# Mutating a nanobody against Actinocatenispora uridine kinase

Target, uridine kinase from Actinocatenispora: MIVGLAGGPGAGKTTLAVALAGALGLPVLSLDGYLRARPRRVVVDGRRIPDRNDPDNVDVPAVLRDLAATGGAVVEGHLVLALPALRERCDLRLWLDVPADVRLARKMLRQGAEPDPPALADFARRYLGHGRERFERYVAPSSAHADAVVDGMLPLTAQLAAARAALTAGPDPLPR

Starting nanobody, numbered sequentially: EVQLVESGGGLVQAGGSLRLSCVASGIIFPRFNMAWYRQPPGNERDWVATIEGGSTYYADSVKGRFTVSRDNAKNTLYLQMNSLEPEDTATYYCWDRNLRIWGQGTLVTVSS

Backbone model:
């Protein structure tokens, strides 16, 4: 069984993916770990960096090989539903819905707690100059491919309950 | 619950070697995005090494002496530390970027 879990950066996808995978006895695949070897780059705030928000930079063949090797997973990432070859493999496609201002605030708190946090101004410039535009271009429209929407403003236990309820009501019902 | 547990620290003489382990439990990621950090006594936590996908990266102070590797079957990250110097004395932590969690740390003491 393959469950796709998408949503904007800062929506809490990884937290929900870990909880859901634990309940289903499945591994978690995070698309953040699947950058193509020679990624297209973009200039953001004067720096050339890999464009991690470009669907063409996801190493989809590597994702599919790992899915075959594990026999199923919860696959999480902001681009999961933006990639036809990947979303078509999902038995269930979930969108974790969180308002943009809340996602931005959550991402600020998360990055501030990282070992090498970016300066606040650098975070803001990268969001305004790149991240917001890529979200609107590739990520937000991909929500149309979701089978169910999970309200990411709810506590995790309620989010997990909603995701599990969608499994029993999905297009191809799975054993309970 | 997901945990990272470091082990393999201890007292070693200068020029010696140690191998640190970081075991992830509770969930399996086929592709690690993990790092080693160290905190010398009375100092800030410094980056040591990173593994991201198939690539490894090292701080200049440890290049050629330290090697990071992983065993996916054991869900374990390793740090092989060779040619240890007293300046390498620190508590060593593993960090998982996907889960955004730290391990509890393992103390390495390098005596002269």

All structures and binding effects described here were computed, not measured.

## CDR1 and its neighboring loops

The binder mutation Arg31Ala was predicted to be neutral. Arg31, in CDR1, had rested against target Tyr34, whereas alanine made no lasting contact. The nanobody shifted, bringing its Phe32 onto target Asp32 and its Arg97 onto target Glu114, which may have offset the loss. The starting design remained the baseline.

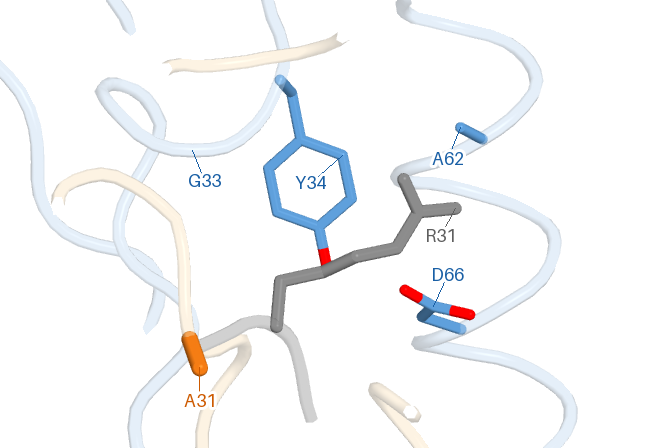
Arg31Ala near target Tyr34 and Asp66, with the old side chain gray, the new one orange and target residues blue. Throughout, dashed lines are the polar contacts of just the one model drawn; the text follows the consensus of the predictions, so the two can differ.

With Ile28Lys/Glu52Arg, predicted binding was much weaker. Ile28 in CDR1 had only grazed target Pro27 and Val28, and Glu52 in CDR2 had no consistent partner. The variant could not be placed reliably, and those sparse contacts did not explain the drop.

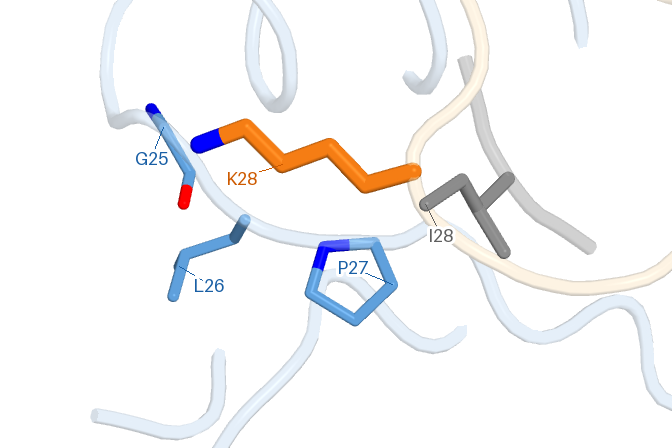
Ile28Lys, overlaid on the earlier pose, beside target Gly25, Leu26 and Pro27.

Pro30Ile/Arg100Ser was far superior by the score and became the baseline. Pro30 had scarcely reached target Tyr34 and Asp66. In a shifted pose, Ile30 nestled against target Pro27, Leu29, Asp66 and Thr70 and formed a backbone hydrogen bond with target Val28. Unlike proline, isoleucine has a backbone NH available for such pairing. In CDR3, Ser100 kept contact with target Arg110 while removing a close pairing of positive charges. Either mutation, or both, could have supplied the gain.

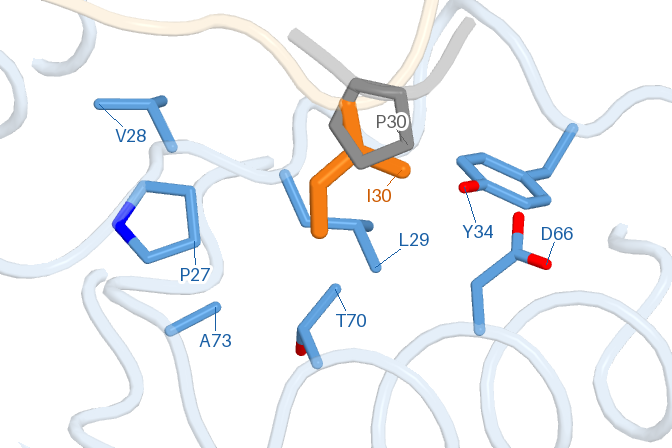
Pro30Ile among target Pro27, Val28, Leu29, Asp66 and Thr70.

## Around binder positions 30 and 31

Ile30Val/Arg31Met/Trp95Leu was predicted to be strongly deleterious. In the baseline, Arg31 lay against target Tyr34, hydrogen-bonded to the target Gly33 backbone and formed a salt bridge with target Asp66, while Trp95 in CDR3 covered target Glu114 and Pro115. The mutations removed that charge and shrank two hydrophobic side chains, but no trustworthy pose emerged to show which mattered.

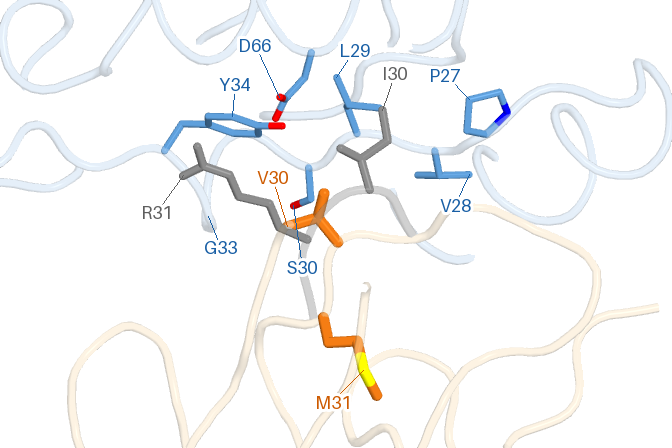
Ile30Val and Arg31Met near target Pro27, Leu29, Tyr34 and Asp66.

Ile27Leu/Arg31Ile/Gly53Val gave weaker predicted binding. Leu27 lost isoleucine's contacts with target Val18 and Val28, and Ile31 kept none of arginine's. Val53 in CDR2 reached target Gly33, Leu35 and Arg52, but the pose moved and binder Ile30 lost its backbone bond. The new CDR2 contacts apparently could not offset the disturbance in CDR1.

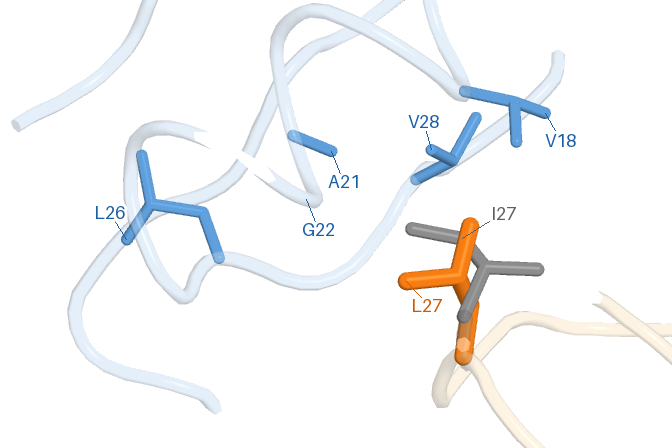
Ile27Leu beside target Val18, Ala21 and Val28.

Ile30Arg/Gly53Asn/Asn98Lys was far inferior by the score. Arg30 left the patch around target Pro27 and Leu29 and paired with target Asp66, close to the positive target Arg65. Lys98 in CDR3 gained salt bridges to target Asp32 and Glu76, while Asn53 remained marginal. In this shifted pose, new salt bridges seemed a poor exchange for hydrophobic packing and backbone pairing.

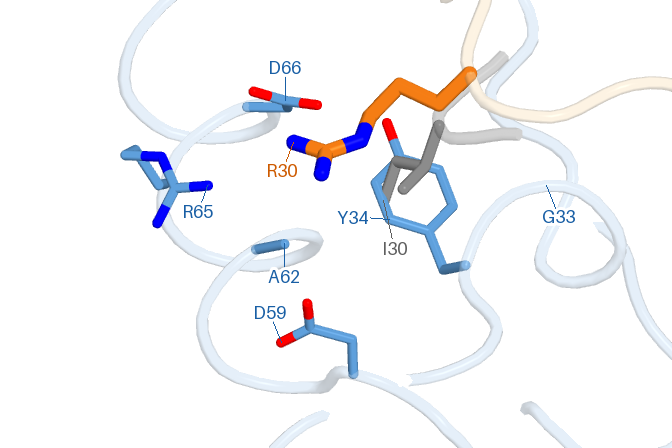
Ile30Arg near target Tyr34, Arg65 and Asp66, with the old binder overlaid on the new pose.

Predicted binding weakened with Phe29Met/Arg31Leu. Phe29 in CDR1 had pressed against target Val18 and Val28, which the more flexible methionine only brushed. Leu31 stayed on target Tyr34 but lost arginine's hydrogen bond and salt bridge. Either loss could have contributed.

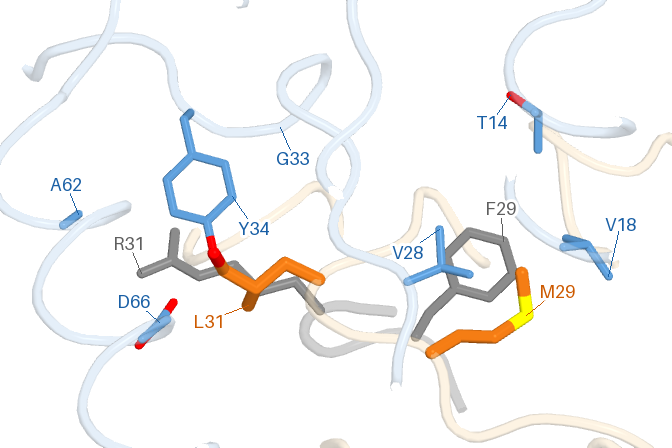
Phe29Met and Arg31Leu with target Val18, Val28, Tyr34 and Asp66.

Ile30Leu/Leu99Phe was predicted to be highly deleterious. Leu30 still met target Pro27, Leu29 and Thr70, but lost target Asp66 and the backbone bond to target Val28. Phe99 in CDR3 made fuller contact with target Thr14 and Val18 than leucine had. Side-chain shape at position 30 may therefore have mattered beyond hydrophobicity, although Phe99 could share the blame.

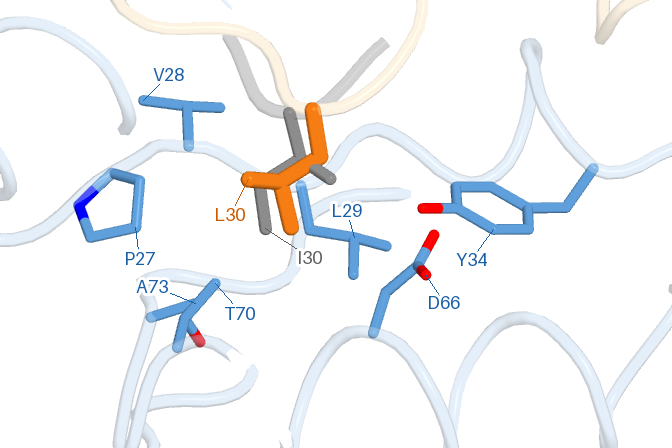
Ile30Leu against target Pro27, Val28, Leu29 and Thr70.

For Arg31Val/Trp95Leu, predicted binding was much weaker. Val31 touched target Gly33 and Tyr34 without arginine's polar bonds. Leu95 lost target Pro115 and hardly reached target Glu114. Proline rings stack well on aromatic faces, so losing tryptophan was plausibly costly, though it was never tested alone.

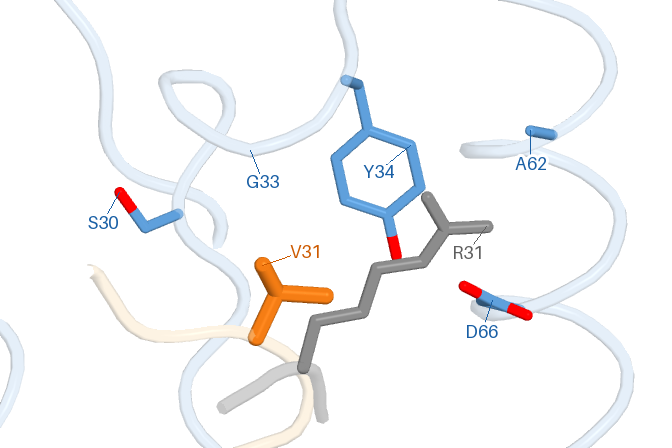
Arg31Val near target Gly33, Tyr34 and Asp66.

## The target's Pro27–Leu35 stretch

Ile30Phe/Gly53Ala/Arg97Lys was predicted to be beneficial, and all three mutations entered the baseline. Phe30 preserved isoleucine's contacts and backbone bond with a larger hydrophobic side chain. Ala53 added a methyl group against target Gly33 and Leu35, where glycine had made little contact. Lys97 in CDR3 gave up a salt bridge to target Glu114. Better packing may have outweighed that loss, but the contributions were not separated.

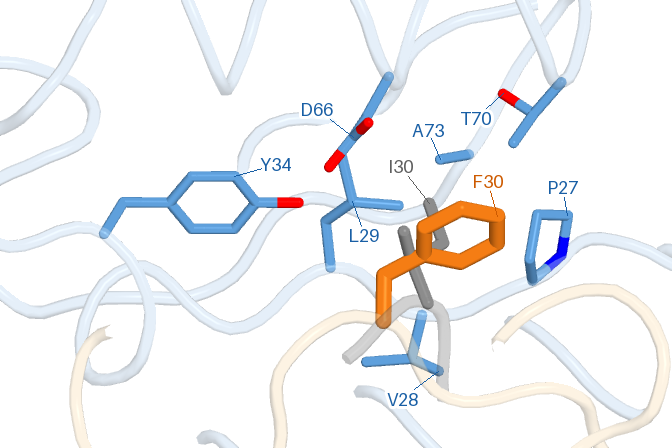
Ile30Phe among target Pro27, Leu29, Asp66 and Thr70.

Phe30Arg/Asn98Gln made predicted binding far weaker. Arg30 abandoned phenylalanine's patch and backbone bond for target Tyr34, and the pose shifted. Gln98 leaned on target Ser30 and Asp32 but lost asparagine's hydrogen bonds to target Ser30 and Arg110. As before, arginine seemed ill suited to the largely nonpolar site for position 30.

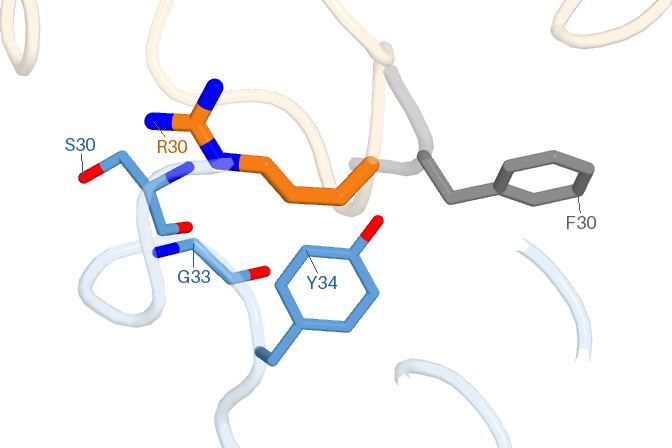
Phe30Arg near target Ser30, Gly33 and Tyr34, with the old binder superimposed on the new pose.

By the score, Ala53Val/Asn98Arg was greatly inferior. Val53 lost target Leu35. Arg98 traded asparagine's hydrogen bonds for a salt bridge to target Asp32, but sat near the like-charged target Arg110. Binder Phe30 also lost its backbone bond, suggesting that the larger side chains unsettled CDR1.

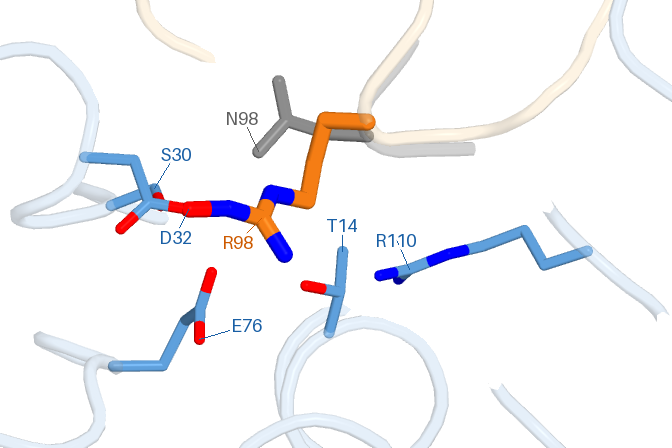
Asn98Arg among target Thr14, Ser30, Asp32 and Arg110.

Phe30Ile/Arg31Glu/Gly54Arg was predicted to be strongly deleterious. Ile30 retained phenylalanine's contacts, but Glu31 replaced the salt bridge to target Asp66 with two neighboring negative charges. Arg54 in CDR2 paired with target Asp59 while approaching target Arg65. Repulsion at either place was a plausible cause.

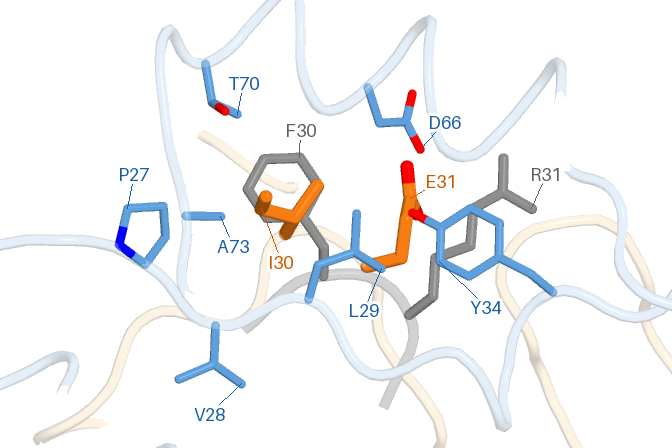
Phe30Ile and Arg31Glu with target Pro27, Leu29, Tyr34 and Asp66.

## The CDR1 backbone

Arg31Gly strengthened predicted binding and was carried forward. Arginine's packing and its salt bridge to target Asp66 disappeared, but Gly31 bonded backbone to backbone with target Gly33. Binder Phe30 added a backbone bond to target Ser30, and binder Asn98 a hydrogen bond to target Asp32. Glycine's flexibility probably let the loop lie closer to the target, making the salt bridge dispensable. Alanine had brought no such gain, although in a different background.

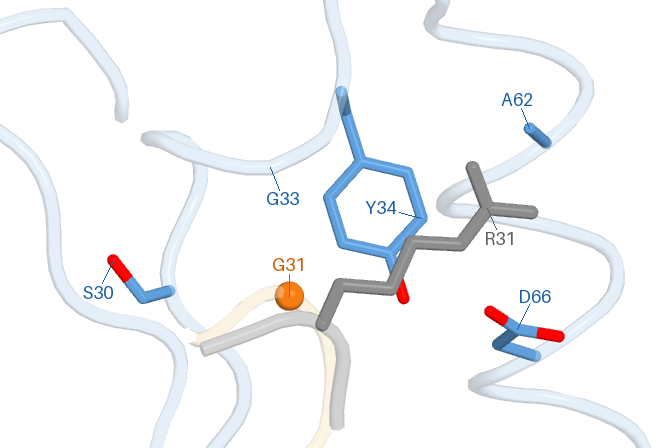
Arg31Gly beside target Ser30, Gly33, Tyr34 and Asp66.

With Gly31Pro, predicted binding became much weaker. The bond to target Gly33 vanished, and binder Phe32 came away from target Thr14 and Val28. Proline lacks a backbone NH and restricts loop geometry, either of which could explain the result.

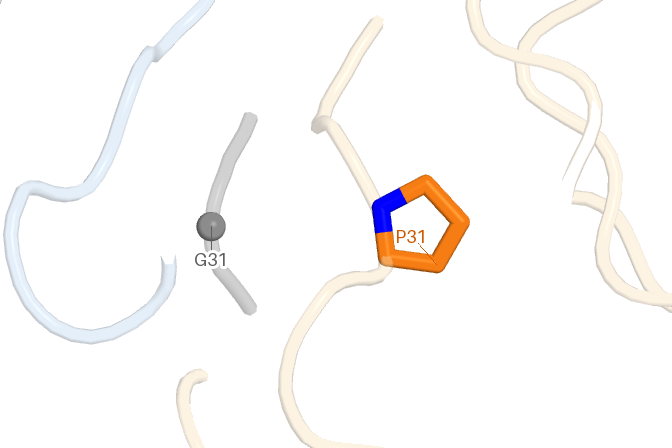
Gly31Pro, with the old binder overlaid on the new pose and no target residue near enough to draw.

Ile27Lys/Gly31Val was far inferior by the score. Ile27 had sat against target Ala21, Pro27 and Val28, whereas lysine merely skimmed the target's Gly25–Pro27 segment. Val31 lost the bond to target Gly33, and binder Phe30 lost its bond to target Ser30. A charge at a nonpolar site and a branched residue replacing glycine could both have hurt.

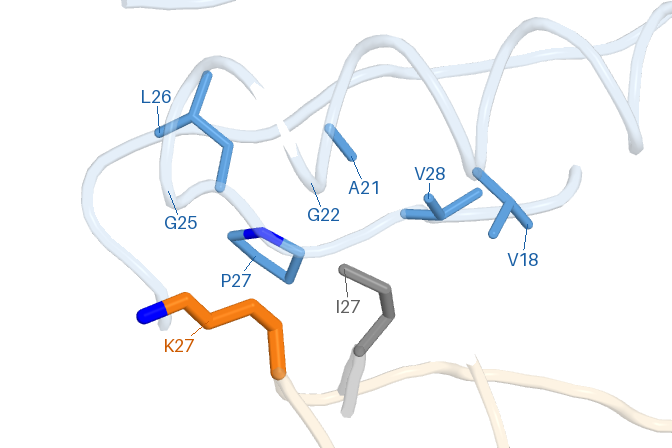
Ile27Lys near target Ala21, Gly25, Pro27 and Val28.

## The whole interface

The best design carried Pro30Phe/Arg31Gly/Gly53Ala/Arg97Lys/Arg100Ser. Its interface was confidently modelled, and its predicted binding was far stronger than the starting nanobody's.

Its sequence: EVQLVESGGGLVQAGGSLRLSCVASGIIFFGFNMAWYRQPPGNERDWVATIEAGSTYYADSVKGRFTVSRDNAKNTLYLQMNSLEPEDTATYYCWDKNLSIWGQGTLVTVSS

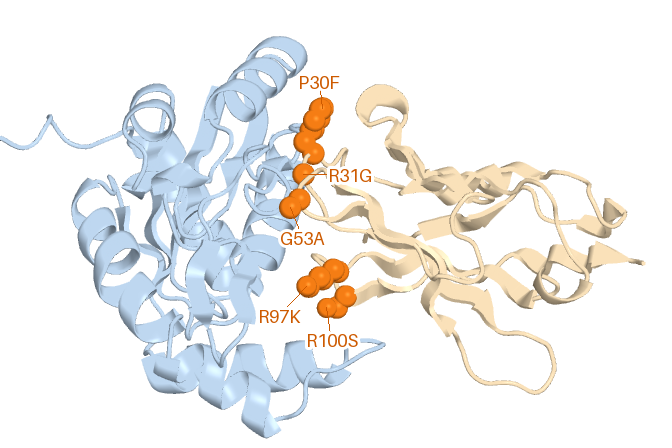
The final complex, with the target pale blue, the binder pale orange and side chains differing from the start as orange spheres.

The predictions favored a CDR1 whose backbone paired with target Val28, Ser30 and Gly33. That arrangement went with hydrophobic Ile27, phenylalanine or isoleucine at binder position 30 against target Pro27, Leu29 and Thr70, and glycine at 31, the only gain traced to a single mutation. Elsewhere they favored a small Ala53 on target Leu35, aromatic Tyr37, Trp95 and Trp102 around target Pro115, and neutral, polar Asn98 and Ser100 beside target Arg110.

They disfavored proline at binder position 31. On the less direct evidence of combined mutations, they also disfavored positive charges at 27, 30 or 98, glutamate facing target Asp66, and leucine in place of Trp95. Added salt bridges did not rescue variants that lost CDR1 packing or backbone hydrogen bonds.